# A nanobody against a Streptomyces SH3 domain-containing protein

Our target is an SH3 domain-containing protein from Streptomyces: MLSAKIRRSAAWGGVVATLTGAWVLGGAGTANAAGFHTANVQVNVRTGPSTSHRIIQVLPARSVVNIVCQTEGERVTGTYGTSAIWDKLSNNGFVSDTNVNTGSDGYIPGSPRCSGSPS

Our starting nanobody, numbered sequentially along its chain: QVQLQESGGGLVQPGGSLRLSCAASGLTFRINIMGWFRQAPGKEREFVAMITSSGGSTDYADSVKGRFTISRDNGKNTVYLQMDSLKPEDTAVYYCAAAFGEVSPARFKRQFNSWGQGTQVTVSS

A model of the two together, with the target as the first chain:
Amino acid sequence: MLSAKIRRSAAWGGVVATLTGAWVLGGAGTANAAGFHTANVQVNVRTGPSTSHRIIQVLPARSVVNIVCQTEGERVTGTYGTSAIWDKLSNNGFVSDTNVNTGSDGYIPGSPRCSGSPS
Amino acid sequence: QVQLQESGGGLVQPGGSLRLSCAASGLTFRINIMGWFRQAPGKEREFVAMITSSGGSTDYADSVKGRFTISRDNGKNTVYLQMDSLKPEDTAVYYCAAAFGEVSPARFKRQFNSWGQGTQVTVSS
């Protein structure tokens, strides 16, 4: 008596460093309210999507953030590399995507762009 | 508070090599990026190379691409600058620097928060 069950490896097993819900967090279709972890260093939260915008908060290492939309802003280098993508948080602050572990080097699939998208 | 200590500077003939080291200590969890700048006599301090705290990304000034390599020890707060094919125009004081957040090319120097004392590199025949 044995049942062999084929499981999709995409069924999450934290398997994936990218993993951990990178595709379900901030994604348009996910009901999972878990946020993304920030880098293992302090992370700046700014009033807008560039380094000329004032820092309003400094998050501790590995904070969890909820991204409501993403936008193009100043191209910067941060913990994970270089990008022009900035993540707007639920508190209306902005973090550089280079400091957030979204599991994606580009825009998060399914995440909306912020209102007034790059023009 | 973050302290940076450079070492490895010296005198070398054109075409030679040197390896600079920079050790960071103190509140190192603040460091997002470590890098190198240099200043020749009578000139402004200029960007040379940088590496992210994860070690996943590097960037270089055009004048040193292909000749210089920045690297870091895994899990340590020490970065290295391997300088090969050295030229007289590479003569400068080399400074280690650390940024406590994301940086942009337009404001590199202003965005680095901590600086070492500098180490002299002289390339002369």

Every structure and binding outcome here is computed, and none is measured.

## The CDR loops and the target's strands

Round 1 makes two changes in the binder, Gly56→Ser + Pro105→Val. Gly56, in CDR2, has no lasting contact with the target, and Pro105, in CDR3, only grazes target Arg75.

Honestly, this mutant looks like an improvement in predicted binding, and it becomes the parent sequence, the design we build on. Val105 forms a backbone-to-backbone hydrogen bond with target Arg75 and rests against both Arg75 and Val76, while Ser56 just brushes target Thr79 and Tyr80. Proline has no backbone NH to donate, so replacing it plausibly lets CDR3 pair with the target's backbone, though neither change is tested alone.

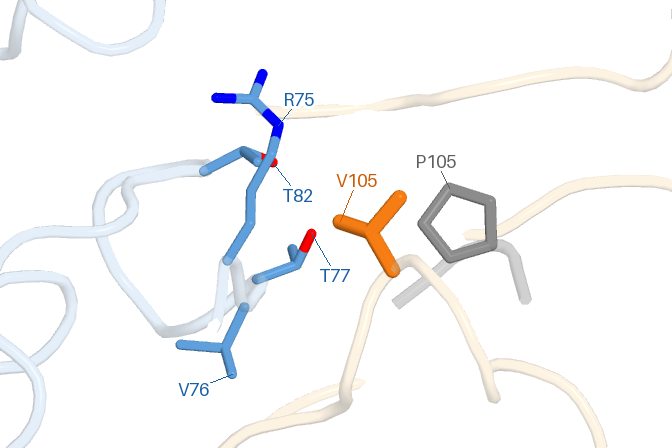
Pro105→Val near target Arg75 and Val76, with the old binder laid onto the new pose, the old side chain gray, the new one orange and target residues blue. Dashes in these pictures mark polar contacts in a single prediction; the text goes by what most predictions agree on, which may be fewer bonds.

Round 2 is Ile31→Tyr + Gln111→Ala. In CDR1, Ile31 lightly touches target Val41, and in CDR3, Gln111 lies against target Thr51 and hydrogen-bonds to it.

When this pair enters the parent sequence, predicted binding is greatly weakened. Tyr31 settles onto target Val41 and Gln42, but Ala111 lets go of the target, and the binder's Phe29 and Asn32 lose contacts too. The cost could come from the missing glutamine, from a bulky ring disturbing CDR1, or from both.

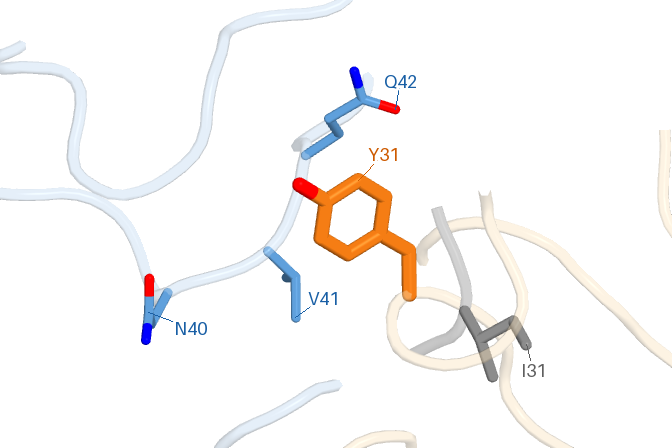
Ile31→Tyr beside target Asn40, Val41 and Gln42.

Round 3 brings Ser53→Arg + Val105→Glu. Ser53, in CDR2, hydrogen-bonds to target Thr79, and Val105 holds target Arg75 and Val76.

The effect on the binder's predicted hold: looser. Arg53 reaches the backbone of target Asn40 and leans on Val41, while Glu105 keeps no stable contact. You might expect glutamate to pair with target Arg75, but no salt bridge appears. The new contacts probably fail to repay those given up.

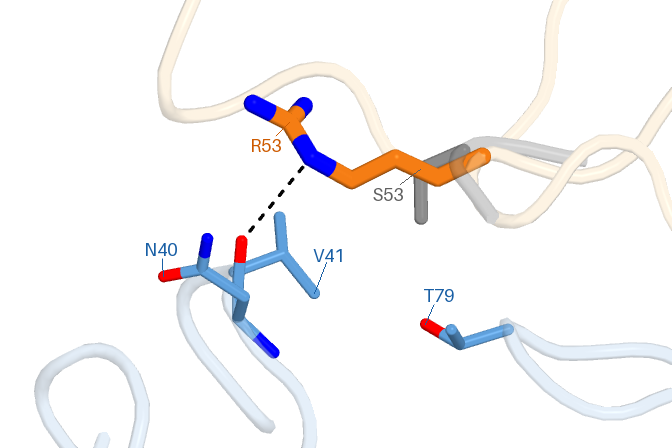
Ser53→Arg with target Asn40, Val41 and Thr79.

Round 4 changes two CDR1 residues, Phe29→Gln + Ile33→Arg. Phe29 lies against target Gln42 and pairs with its backbone, and Ile33 sits on target Thr77.

This mutant looks like a long step backward in the predictions. Gln29 keeps both kinds of contact, and Arg33 even adds a hydrogen bond to the backbone of target Thr77. Elsewhere, though, binder Gln111 leaves target Thr51, and binder Asn32 stops resting on target Thr79. Perhaps fitting in a long, charged arginine shifts the loops, but we cannot separate the two changes.

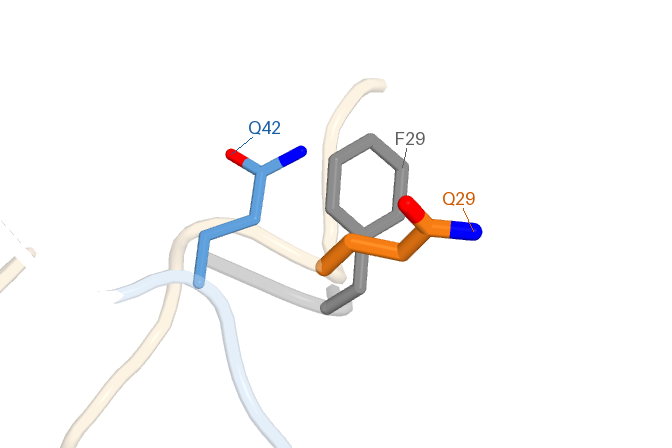
Phe29→Gln next to target Gln42.

## Around target Thr77, Thr79 and Asn99

Round 5 is a single change, Ser53→Val, at the serine that hydrogen-bonds to target Thr79.

With valine introduced, modelled binding is weakened. Val53 finds no steady partner, and its binder neighbor Thr52 loses both its hydrogen bond and its close fit to target Thr79. The serine hydroxyl seems to support a small polar network that keeps CDR2 seated.

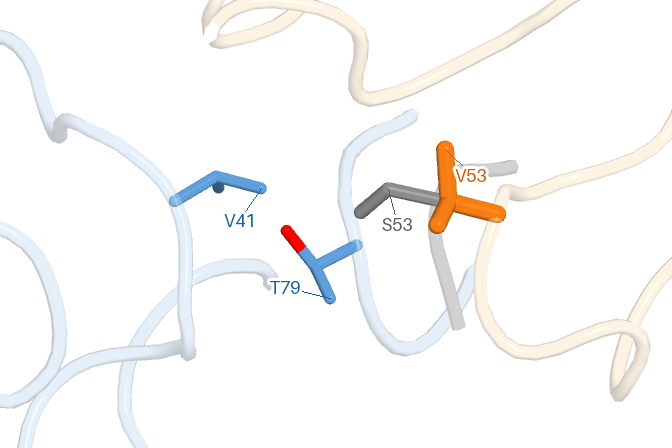
Ser53→Val with target Val41 and Thr79.

Round 6 combines Asn32→Gly + Glu102→Ile. Asn32, in CDR1, touches target Val41 and Thr79 and hydrogen-bonds to Thr79 and Asn99. Glu102, in CDR3, makes a salt bridge with target Arg46, hydrogen-bonds to Asn99 and nestles against Val76, Trp86 and Ser96.

The expected hold on the target: far looser. The binder can no longer be placed reliably, so we have no new contacts to read. Both changes remove polar groups that meet target Asn99, and from this pair we cannot say how much each costs.

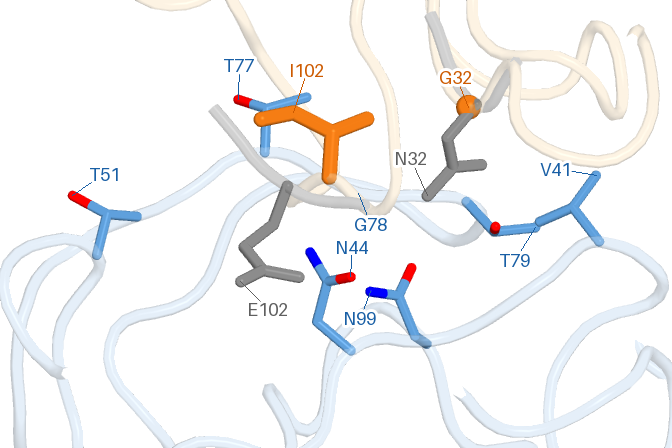
Asn32→Gly + Glu102→Ile, laid onto the parent's pose, near target Val41, Thr79 and Asn99.

Round 7 is Val103→Tyr. This CDR3 valine pairs, backbone to backbone, with Thr77 in a target strand.

Frankly, the mutant looks like a major setback for predicted binding, and no trustworthy arrangement of the complex emerges. Tyrosine offers the same backbone groups, so the side chain is the likely trouble. Its ring may be too large to let the two backbones meet.

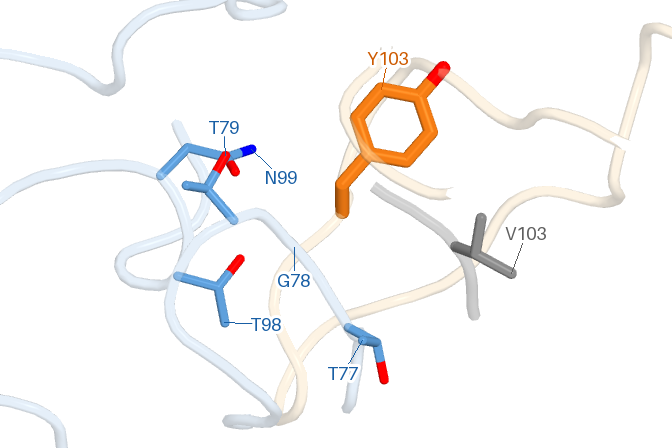
Val103→Tyr, overlaid on the parent's pose, with target Thr77, Gly78, Thr79 and Asn99.

## The flanks at target Glu74 and Gln42

Round 8 moves along CDR3 with Ala106→Arg + Arg107→Tyr. Ala106 has no regular partner, whereas Arg107 hydrogen-bonds to target Thr51 and forms a salt bridge with Glu74.

When these changes go in, predicted binding is improved, and both are carried into the new parent sequence. Yet Arg106 makes no lasting contact, and Tyr107 only skims target Glu74. The contacts do not explain this gain, though they suggest that the salt bridge is dispensable.

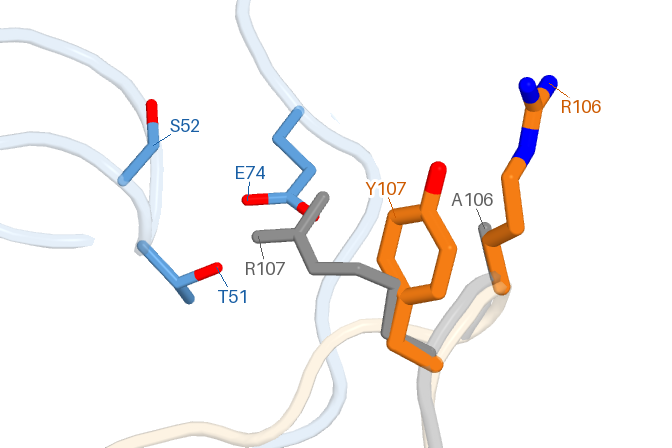
Ala106→Arg + Arg107→Tyr with target Thr51, Ser52 and Glu74.

Round 9 is Ile31→Asp + Ser56→Tyr. Both old residues make only glancing contact, Ile31 with target Val41 and Ser56 now with Ala4, in a target helix.

The effect on the computed grip: looser. Asp31 hydrogen-bonds to the backbone and side chain of target Gln42, Tyr56 lies on target Ala4, and binder Phe100 picks up contacts as well. However, binder Phe29 stops resting on target Gln42, and binder Asn32 loses target Val41 and its hydrogen bond to Thr79. We see the same losses in round 2, which hints that replacing Ile31 unsettles its neighbors.

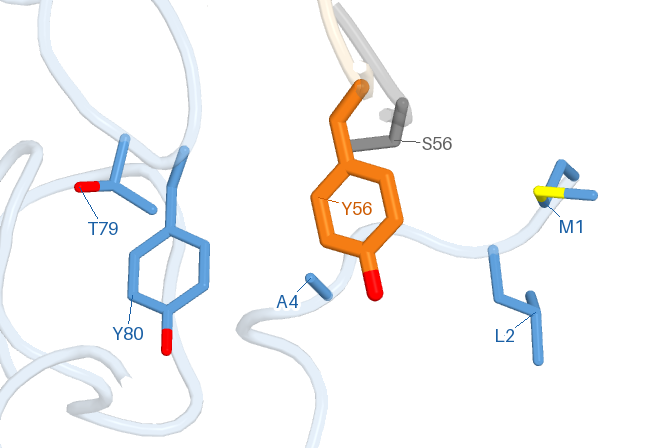
Ser56→Tyr among target Met1, Leu2, Ala4, Thr79 and Tyr80.

Round 10 tries Phe29→His alone. The phenylalanine rests on target Gln42 and shares a backbone hydrogen bond with it.

This mutant looks like an improvement in the modelled complex, and it becomes the parent sequence. His29 keeps both interactions and adds a further hydrogen bond to target Gln42. Binder Phe100 gains a backbone hydrogen bond to target Asn44, while binder Asn32 slips off target Val41. A ring that can also hydrogen-bond probably suits the glutamine's polar amide.

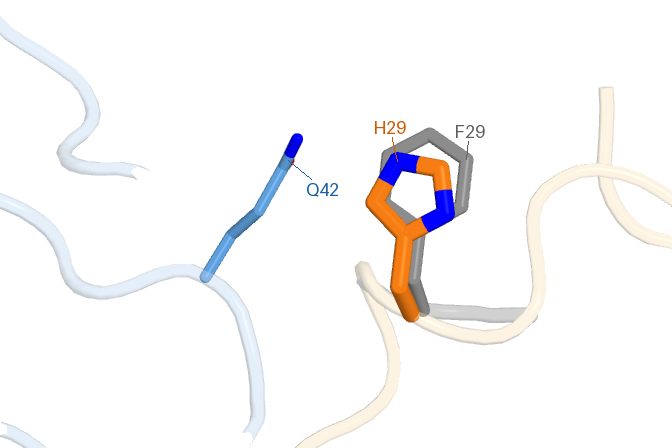
Phe29→His beside target Gln42.

## The center, at target Arg46 and Arg75 to Thr77

Round 11 is Glu102→Val. Recall that this glutamate pairs with target Arg46, bonds to Asn99 and fits against Val76, Trp86 and Ser96.

Once valine is in the parent sequence, predicted binding is drastically weakened, and the binder has no dependable position on the target. This time the change stands alone. A short hydrocarbon supplies neither the charge nor the hydrogen bond, so the carboxylate appears to be an anchor, and its loss could be enough to explain round 6.

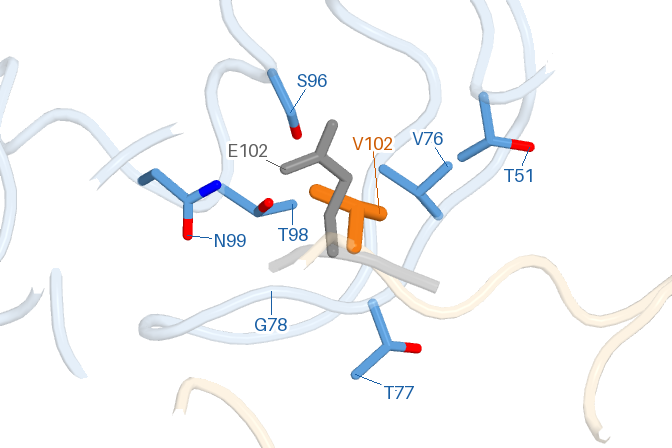
Glu102→Val, laid onto the parent's pose, near target Val76, Ser96 and Asn99.

Round 12 pairs His29→Ser + Val103→Leu. His29 lies against target Gln42 and hydrogen-bonds to it, and Val103 pairs with the backbone of target Thr77.

The predicted hold: much looser, with no convincing placement of the binder. Leucine sounds conservative, but it is longer than valine and lacks the branch next to the backbone that favors an extended strand. That may matter here, although the histidine's ring disappears at the same time.

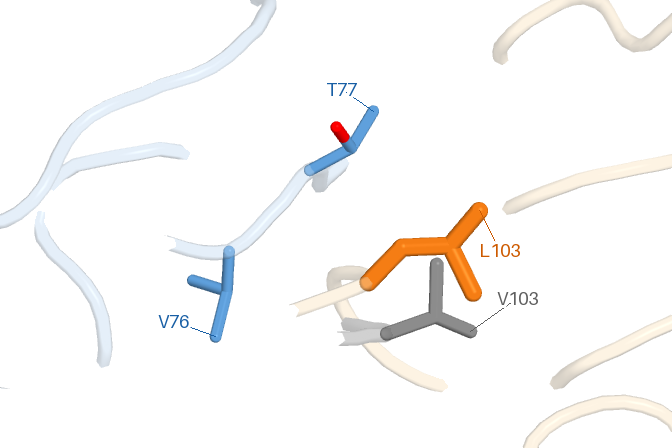
Val103→Leu, overlaid on the parent's pose, with target Val76 and Thr77.

Round 13 is Val103→Gln + Val105→Asp. These valines bond to the backbones of target Thr77 and Arg75 respectively, and Val105 also lies across target Arg75 and Val76.

Honestly, this mutant looks like a big step backward in computed binding. Gln103 keeps its backbone bond. Asp105 gains a salt bridge with target Arg75 but gives up the backbone pairing and the contact with Val76, and the binder's His29 and Phe100 lose hydrogen bonds too. A charge pair apparently cannot make up for the fit of the two valines.

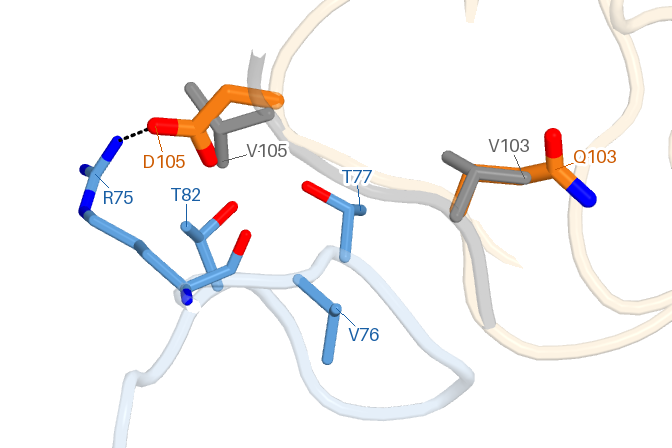
Val103→Gln + Val105→Asp along target Arg75, Val76 and Thr77.

Round 14 takes us to Ile33→Ser, at the CDR1 residue that sits on target Thr77.

When serine is introduced, binding is predicted to weaken sharply. Ser33 has no steady contact, and binder Phe100 loses its bond to target Asn44. Binder Asn32 now meets target Gly78 and binder Tyr107 bonds to target Thr77, without making up the loss. Nonpolar cover for that threonine seems important, which would also fit the arginine result in round 4.

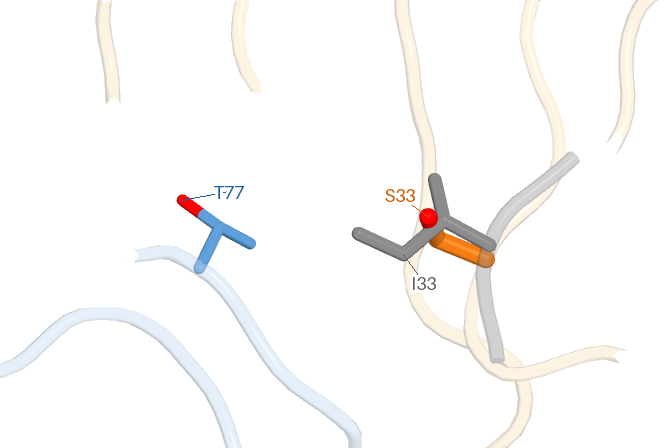
Ile33→Ser next to target Thr77.

## Target Gln42, Ala4 and Arg75

Round 15 is His29→Ala. The histidine lies against target Gln42 and hydrogen-bonds to it through both backbone and side chain.

The effect on the predicted hold: neither tighter nor looser, so the parent sequence keeps His29. Ala29 loses the side-chain bond but still touches target Gln42 and pairs with its backbone. That qualifies our reading of round 10, since the extra hydrogen bond cannot be the whole story. Shedding the bulky phenyl ring may matter more.

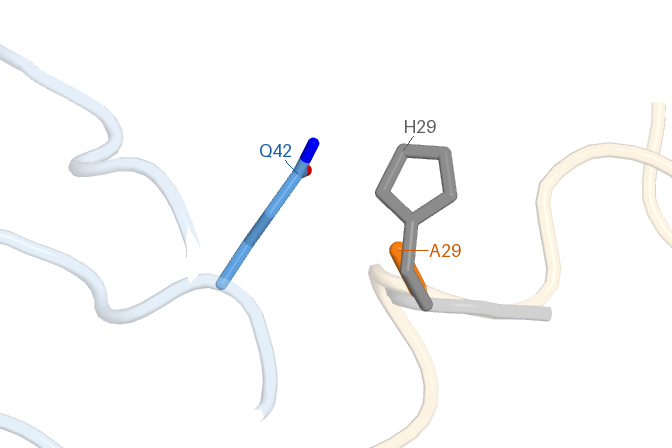
His29→Ala beside target Gln42.

Round 16 is Ser56→His, in CDR2, where the serine currently rests against target Ala4.

In the predictions this mutant looks like a wash, and Ser56 stays. His56 merely brushes target Tyr80. The partners of this position drift from design to design, which suggests that it lies at the rim and contributes little.

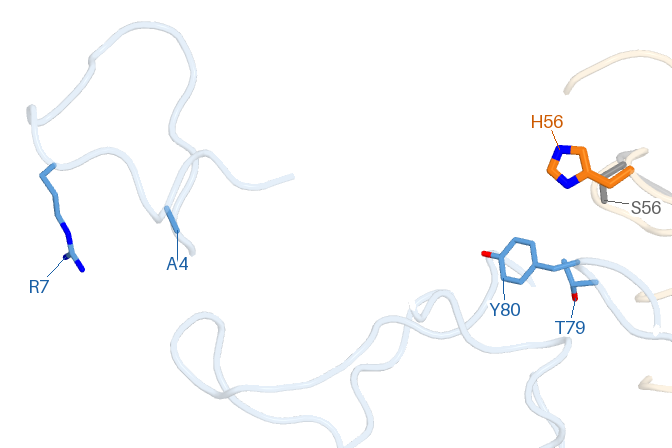
Ser56→His with target Ala4, Arg7, Thr79 and Tyr80.

Round 17 is Val105→Asn. The valine pairs with the backbone of target Arg75 and presses against Arg75 and Val76.

When asparagine goes into the parent sequence, modelled binding is severely weakened. Asn105 hardly reaches target Arg75, and the binder's Phe100, Ser104 and Gln111 lose their hydrogen bonds to target Asn44, Glu74 and Thr51, respectively. Asparagine has a backbone NH, as do glutamate and aspartate, so simply avoiding proline is not enough. Valine's nonpolar, strand-favoring shape probably keeps much of CDR3 in register.

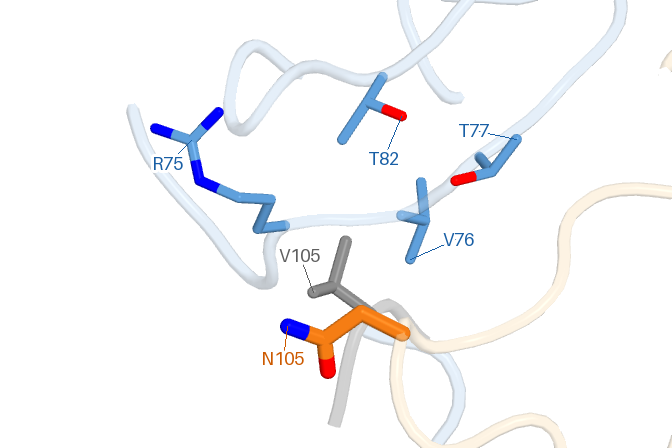
Val105→Asn with target Arg75, Val76, Thr77 and Thr82.

## The whole interface

The best design overall is the parent sequence from round 10, carrying Phe29→His + Gly56→Ser + Pro105→Val + Ala106→Arg + Arg107→Tyr. Its predicted binding is far better than that of the start, and its interface is modelled with confidence.

Here is its sequence: QVQLQESGGGLVQPGGSLRLSCAASGLTHRINIMGWFRQAPGKEREFVAMITSSGSSTDYADSVKGRFTISRDNGKNTVYLQMDSLKPEDTAVYYCAAAFGEVSVRYFKRQFNSWGQGTQVTVSS

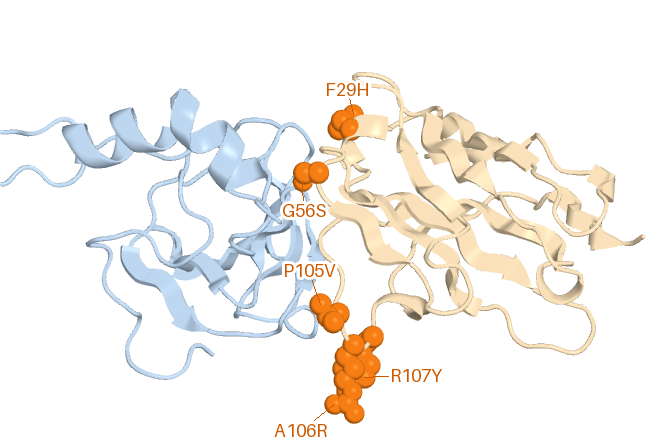
The whole final complex, with the target pale blue, the binder pale orange and the side chains that differ from the start as orange spheres.

So what does this target want? The predictions favor a CDR3 that pairs with the target's backbone at Arg75 and Thr77, using compact, branched valines at binder positions 103 and 105. Beside them they favor Glu102, whose carboxylate meets target Arg46 and Asn99. They also favor nonpolar Ile33 against target Thr77, and small polar side chains around target Thr79. Of those, binder Ser53 is tested alone, while the case for Asn32, Thr52 and Ser54 rests mainly on their contacts.

The edges allow more freedom. Binder position 29 does about equally well with histidine or alanine against target Gln42, and position 56 accepts serine or histidine. The binder's Arg106 and Tyr107 are favored as a pair, for reasons the contacts leave open.

The predictions argue against removing the charge at binder position 102, enlarging 103, making 105 or 33 polar, or taking the hydroxyl from 53, and they suggest caution at 31. Above all, they disfavor gaining a new hydrogen bond or salt bridge at the expense of the backbone pairing and close fit at the center.